Mutations in a nanobody designed against ThiS

The target is the thiamine biosynthesis protein ThiS from Bacillales: MELIVNGQKQELEARTIEEVVIHFGLEDRPVVVEADGVVLTKEQWVAAEVRPMMKIELVHFVGGG

The starting nanobody, numbered sequentially along its chain, is: DVQLVESGGGLVQPGGSLRLSCAASGFNFIVLGMGWFRQAPGKEREFIGAIIFIDDITYYAVSEKGRFTISRDNSKNTLYLQMNSLRPEDTAVYYCAARVLLLPPDGTRTIEIYWGQGTLVTVSS

Co-folded model of the target and the binder:
Amino acid sequence: MELIVNGQKQELEARTIEEVVIHFGLEDRPVVVEADGVVLTKEQWVAAEVRPMMKIELVHFVGGG
Amino acid sequence: DVQLVESGGGLVQPGGSLRLSCAASGFNFIVLGMGWFRQAPGKEREFIGAIIFIDDITYYAVSEKGRFTISRDNSKNTLYLQMNSLRPEDTAVYYCAARVLLLPPDGTRTIEIYWGQGTLVTVSS
């Protein structure tokens, strides 16, 4: 499935926002997820289904910034 | 826009405690999360921990478990760092950072990072 993550096209196999977060190694790090303009709590990730070309922002503190 | 101001730094003896504060102020913004970093002389900036504000989940760097506690005031975009059992190696400039959603009147929405000026903590006899 093709997604837009932090402004870049990504080809990955994920059904939920939680699976996207895991793919990027952020499940245990301070991260805020915004999906198609909606900020999600961590509890919401497991049930939030991704769609083709969904815009996902992974907002985190680790790694430079 | 948004400004972060740290306070509470100073000179403390080994074994002592300090509580640092960081207040976010400004207009037309929502704080998404806040965190603490520190930089000792000659070393790279080190992550200490952060709170994600939407779900109030706290994260700590592996290296700082047990002596430091991060908390916040829910009513005032203010982050705290309680530091106990301080050691000379804790001497550093401590920085607050925030990930912020900016909501200016023109309707644009951006997510930015803001840093405080830093507050010096010196742990020495």

All structures and binding effects described here are computed, not measured.

Q: What does p.Ile54Val + p.Ile111Arg, in the binder's CDR2 and CDR3 loops, do to the starting design?

A: The modelled interaction gets stronger, and this mutant becomes the best design so far. The smaller Val54 still rests against target Val39 and Thr41. Arg111 keeps isoleucine's contact with target Val59, reaches Glu57 and forms a salt bridge with Glu34. A long, positive side chain plausibly suits this acidic patch, although neither mutation is tested alone.

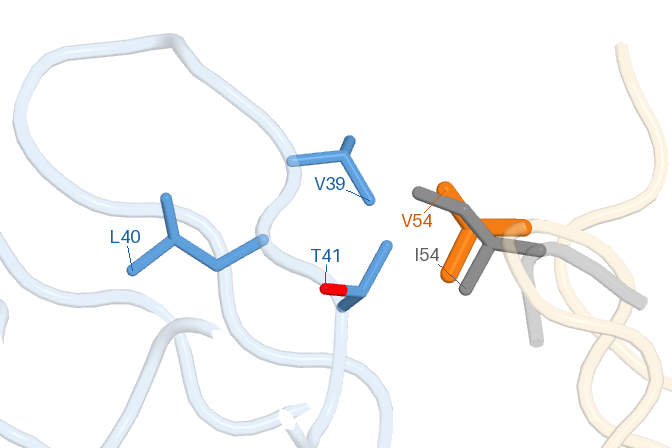
Binder p.Ile54Val beside target Val39, Leu40 and Thr41, with the old side chain gray, the new one orange and target residues blue. Here and below, any dashes link polar atoms that lie close in one sampled model; the text counts only contacts that most of the models share.

Q: With that pair carried forward, how does p.Gly33Leu + p.Ala97Trp, in CDR1 and CDR3, fare?

A: It is predicted to be strongly deleterious. Gly33 only grazes target Phe61, whereas Leu33 meets Val32, Val59, His60 and Phe61. Trp97, like alanine, touches Phe61. Some contacts appear elsewhere, but binder Val54 loses target Thr41 and binder Arg99 loses Phe61. The added bulk may push the surrounding interface out of place.

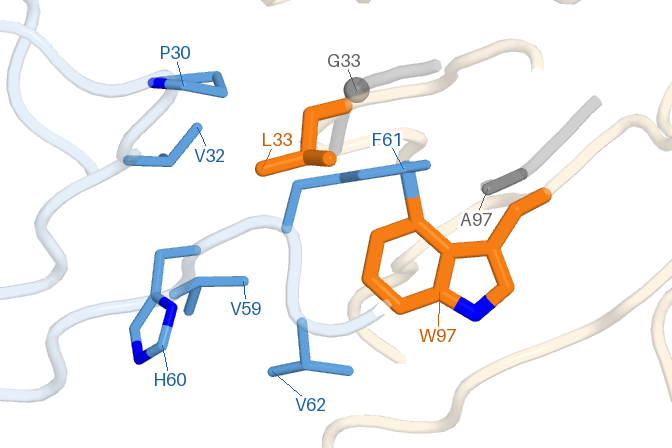
Binder p.Gly33Leu + p.Ala97Trp near target Val32, Val59, His60 and Phe61.

Q: What follows from p.Asp55Gln in CDR2?

A: The modelled interaction gets much weaker. Asp55 lies against target Thr41 and hydrogen-bonds to the backbone of Lys42. The mutant cannot be placed reliably, so its contacts are unknown, but the longer, uncharged glutamine may be unable to reproduce that bond.

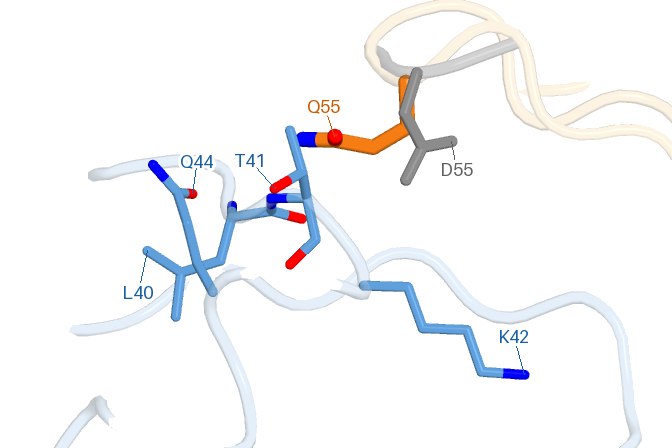
Binder p.Asp55Gln, overlaid on the earlier pose, near target Thr41 and Lys42.

Q: How does p.Val54Ser + p.Ala97Met compare with the best design so far?

A: Its modelled interaction is weaker. Serine only brushes target Val39 and Thr41, where valine sits snugly, while Met97 keeps alanine's contact with target Phe61. Binder Ile52 also reaches Phe61, and binder Arg111 gains a salt bridge with target Glu57 but leaves Val59. Either lost nonpolar contact at 54 or crowding at 97 could be responsible.

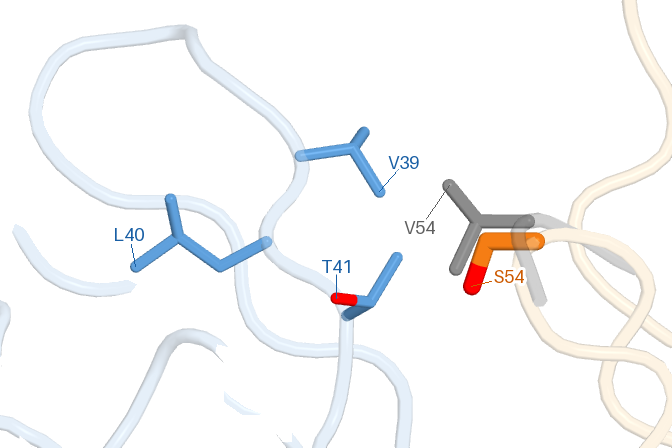
Binder p.Val54Ser beside target Val39, Leu40 and Thr41.

Q: What is the effect of p.Ile57Tyr in CDR2?

A: It is predicted to be neutral and is not kept. Both side chains lie against target Lys42, and tyrosine adds a hydrogen bond to it. That bond may do little more than replace bonds the same groups would make with water.

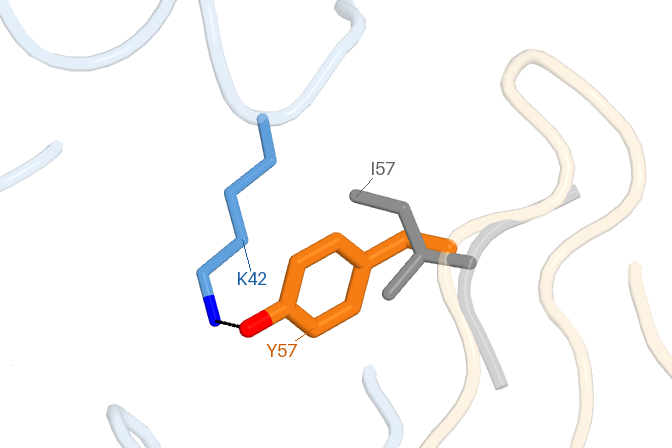
Binder p.Ile57Tyr next to target Lys42.

Q: What happens when p.Arg111Tyr exchanges a charge for an aromatic ring?

A: The modelled interaction is about unchanged, and Arg111 stays. Tyrosine preserves the contacts with target Glu57 and Val59 and replaces the Glu34 salt bridge with a hydrogen bond. This suggests that a large side chain with a polar tip can serve here without a positive charge.

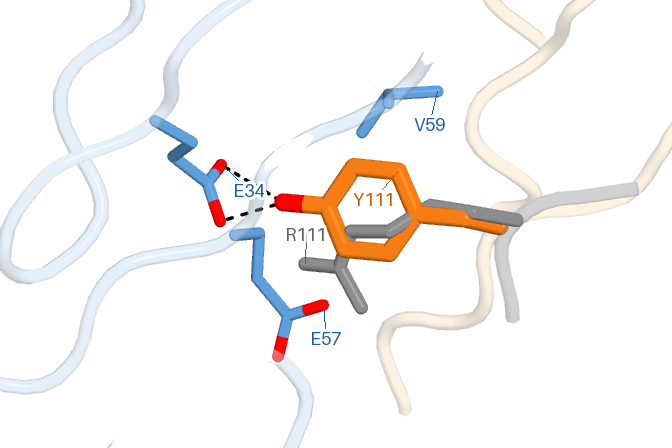
Binder p.Arg111Tyr among target Glu34, Glu57 and Val59.

Q: How does the design respond to p.Asp55Tyr + p.Arg111His?

A: The pair is predicted to be highly deleterious, and no dependable bound arrangement emerges. It replaces both the aspartate that bonds to the target's Lys42 backbone and the arginine that pairs with Glu34. Given the glutamine result, position 55 is a reasonable suspect, though histidine may contribute.

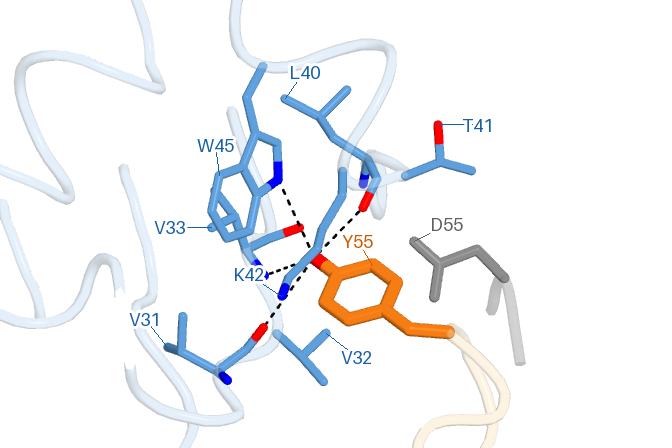
Binder p.Asp55Tyr near target Thr41, Lys42 and Trp45.

Q: What does p.Ile52Arg do in CDR2?

A: It makes the modelled interaction far weaker. Ile52 sits on the nonpolar side chains of target Pro30 and Val32. The mutant's placement is uncertain, but burying a long, charged residue there would probably be costly.

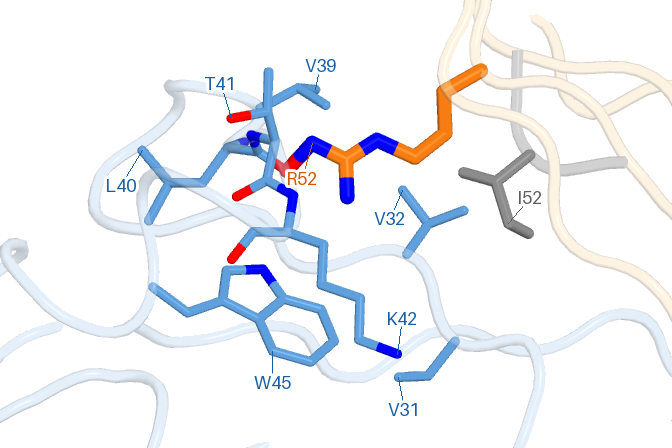
Binder p.Ile52Arg near target Val31, Val32, Val39 and Lys42.

Q: What comes of the CDR2 pair p.Val54Thr + p.Tyr59Asp?

A: A large deleterious effect is predicted, with no trustworthy pose. Threonine resembles valine in shape but brings a hydroxyl to the position facing target Val39 and Thr41. The more drastic change removes the Tyr59 ring from target Asp28, Arg29 and Pro30 and could put a negative charge near Asp28. The two effects cannot be separated here.

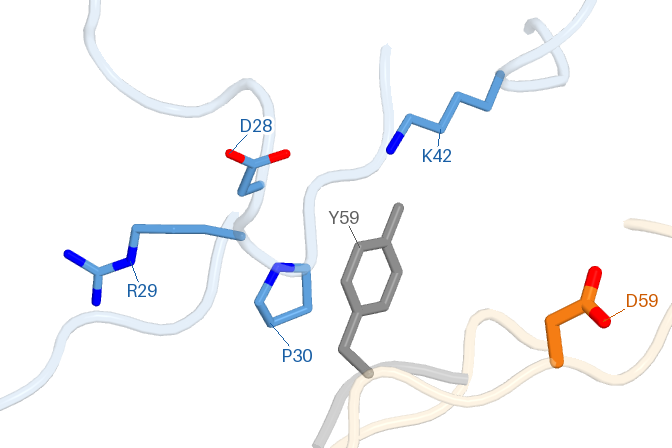
Binder p.Tyr59Asp, overlaid on the earlier pose, near target Asp28, Arg29 and Pro30.

Q: And the CDR3 pair p.Ala97Arg + p.Arg111His?

A: The modelled interaction gets weaker. Arg97 gives up alanine's contact with target Phe61 and hydrogen-bonds to the Gly63 backbone. His111 still touches target Glu57 and Val59, with a hydrogen bond to Glu34 in place of the salt bridge. Among other shifts, binder Ala50 loses Phe61 and binder Tyr59 loses Asp28. Since tyrosine makes similar contacts at 111 without penalty, Arg97 seems the likelier cause.

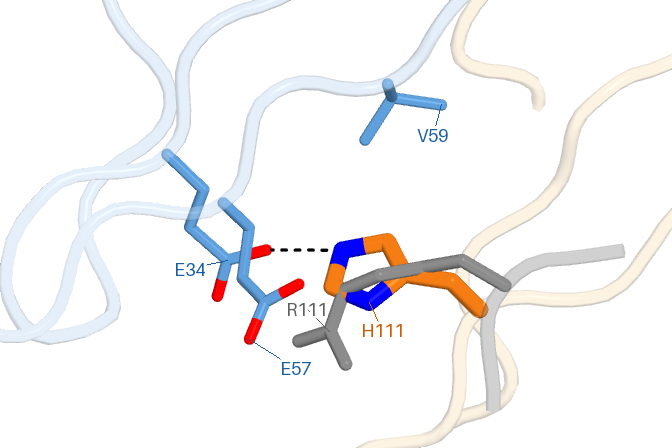
Binder p.Arg111His among target Glu34, Glu57 and Val59.

Q: Where does p.Tyr59Ala + p.Ile113Leu, in CDR2 and CDR3, stand against the best design so far?

A: Its modelled interaction is much weaker, and its position on the target is unresolved. Alanine can hardly cover target Asp28, Arg29 and Pro30 as tyrosine does, while Ile113 only skims Phe61 to begin with. Loss of the ring is the more plausible explanation, though it is not isolated.

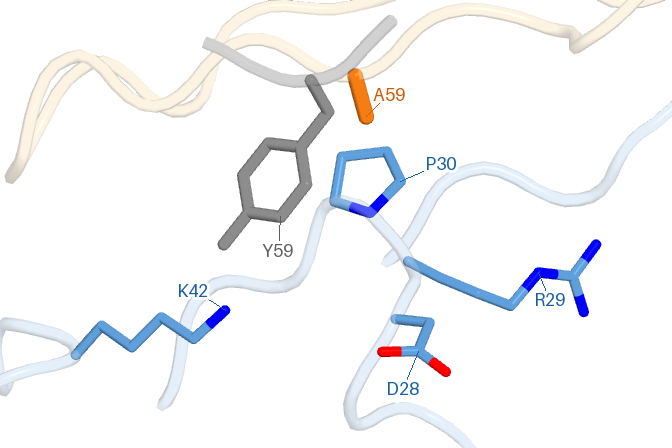
Binder p.Tyr59Ala near target Asp28, Arg29 and Pro30.

Q: What is the result of p.Arg99Lys, which swaps basic residues in CDR3?

A: It is predicted to be deleterious. Arginine lies against target Val59 and Phe61, whereas lysine retains only Val59. The charge is the same, so arginine's reach and flat guanidinium group probably matter beside the aromatic ring.

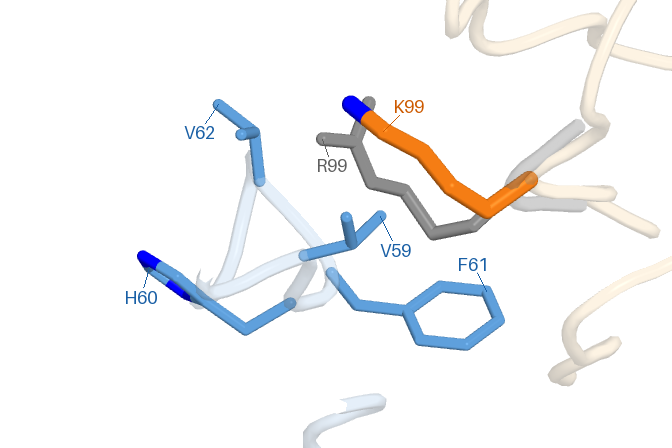
Binder p.Arg99Lys beside target Val59, His60 and Phe61.

Q: How does p.Ile57Val + p.Arg111Gln turn out?

A: The modelled interaction weakens sharply, leaving no reliable structure to inspect. Valine shortens the side chain that meets target Lys42, and glutamine has less reach than arginine toward Glu34, Glu57 and Val59. Both positions accept tyrosine, so lost size may matter at either.

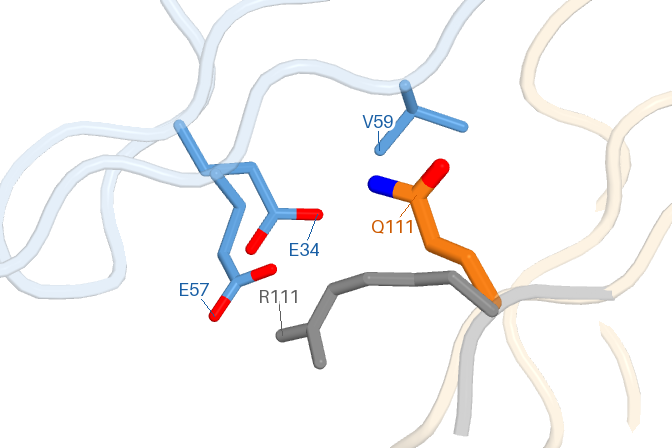
Binder p.Arg111Gln, overlaid on the earlier pose, near target Glu34, Glu57 and Val59.

Q: What about p.Ile52Met + p.Ile57Tyr?

A: This mutant is predicted to be strongly deleterious. Tyr57 again touches and hydrogen-bonds to target Lys42, and its neutral result alone points to Met52. Methionine keeps target Pro30 but trades Val32 for Phe61. Together with the arginine result, this suggests that position 52 needs isoleucine's branched shape as well as its nonpolar character.

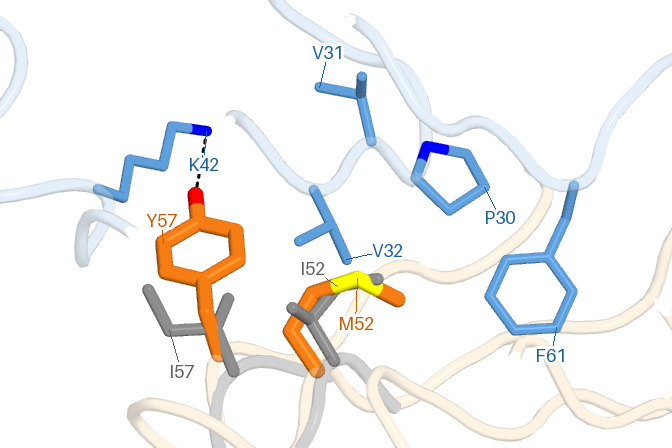
Binder p.Ile52Met + p.Ile57Tyr near target Pro30, Val32, Lys42 and Phe61.

Q: What does p.Leu101Lys do in CDR3?

A: It is predicted to be beneficial and joins Val54 and Arg111 in the best design so far. Leucine has no consistent contact with the target, whereas lysine forms a salt bridge with Glu34. The gain probably comes from giving that acidic residue another partner without sacrificing an existing contact.

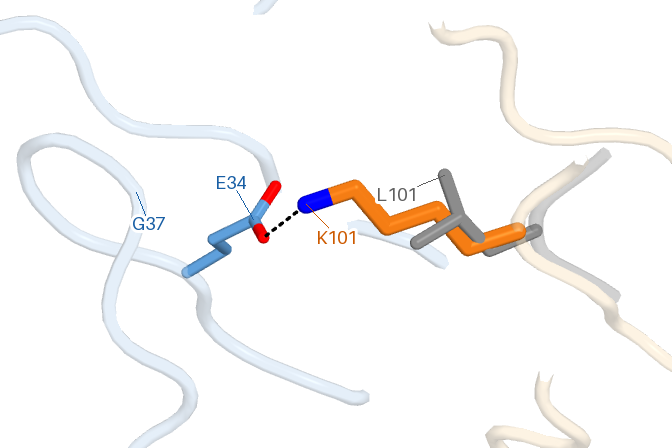
Binder p.Leu101Lys near target Glu34 and Gly37.

Q: With Lys101 in place, what is the effect of p.Val54Met + p.Tyr59Asp?

A: The modelled interaction gets far weaker, and the new contacts cannot be determined. Methionine may fit less well than valine against target Val39 and Thr41. However, every mutant that takes Tyr59 away from target Asp28, Arg29 and Pro30 does very poorly, whatever accompanies it, which suggests that the ring matters.

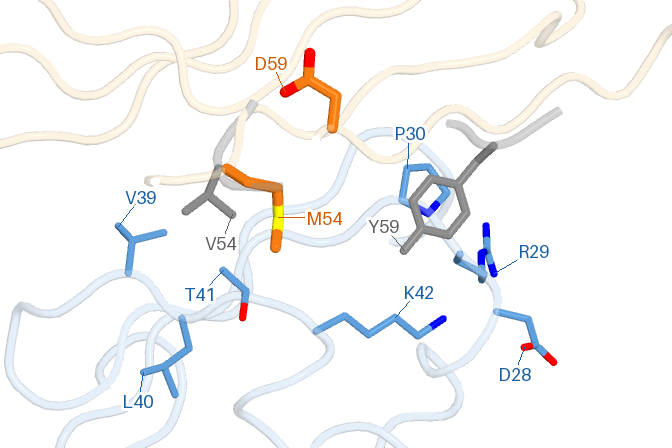
Binder p.Val54Met + p.Tyr59Asp, overlaid on the earlier pose, near target Asp28, Pro30, Val39 and Thr41.

Q: How does p.Gly33Ala + p.Gly35Ala, in CDR1, fare?

A: The modelled interaction gets stronger, and both mutations are kept. Each glycine scarcely reaches target Phe61, while each alanine settles against it, and binder Ile113 now does too. The methyl groups plausibly fill small gaps around the ring, where the earlier Leu33 and Trp97 pair may have been too bulky. They may also stiffen the backbone. Their separate contributions are unknown.

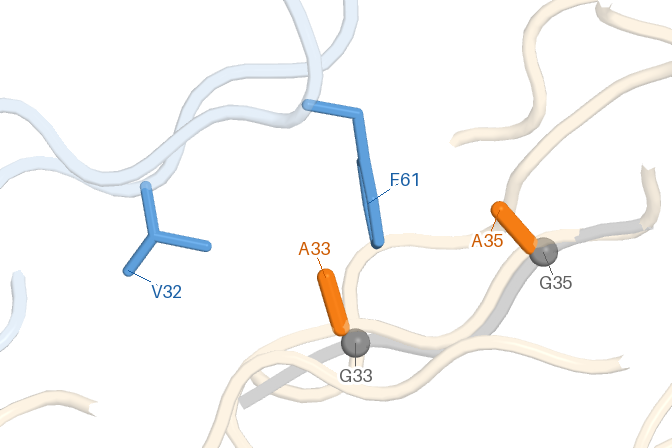
Binder p.Gly33Ala + p.Gly35Ala beside target Val32 and Phe61.

The best design overall carries p.Gly33Ala + p.Gly35Ala + p.Ile54Val + p.Leu101Lys + p.Ile111Arg. Its modelled interaction is far stronger than the starting design's, and its interface is predicted with confidence.

Its sequence is: DVQLVESGGGLVQPGGSLRLSCAASGFNFIVLAMAWFRQAPGKEREFIGAIIFVDDITYYAVSEKGRFTISRDNSKNTLYLQMNSLRPEDTAVYYCAARVKLLPPDGTRTREIYWGQGTLVTVSS

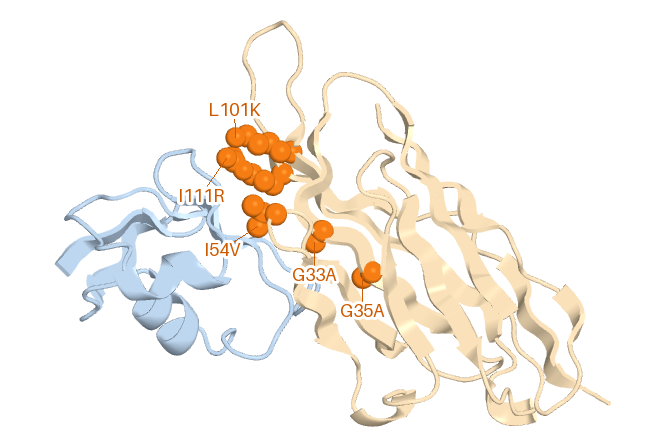
The final complex, with the target pale blue, the binder pale orange and side chains that differ from the start as orange spheres.

The predictions favor a close, largely nonpolar enclosure for target Phe61, built from binder Ala33, Ala35, Phe37, Ala97 and Ile113. Beside it they prefer arginine to lysine at binder position 99, where it touches target Val59 and Phe61 and bonds to the His60 backbone. For target Glu34, they favor lysine at binder position 101 and a long side chain with a polar tip, arginine or tyrosine, at 111.

In CDR2, the favored binder has Ile52 against target Pro30 and Val32, Val54 against Val39 and Thr41, and Asp55 bonded to the Lys42 backbone. Isoleucine or tyrosine at binder position 57 meets target Lys42, and binder Tyr59 covers target Asp28 through Pro30. The predictions argue against the replacements tried for binder Ile52, Asp55 and Arg99. On the less direct evidence of paired mutations, they also discourage removing the Tyr59 ring, shortening residue 111 or putting bulky side chains at 33 and 97, even when these add contacts.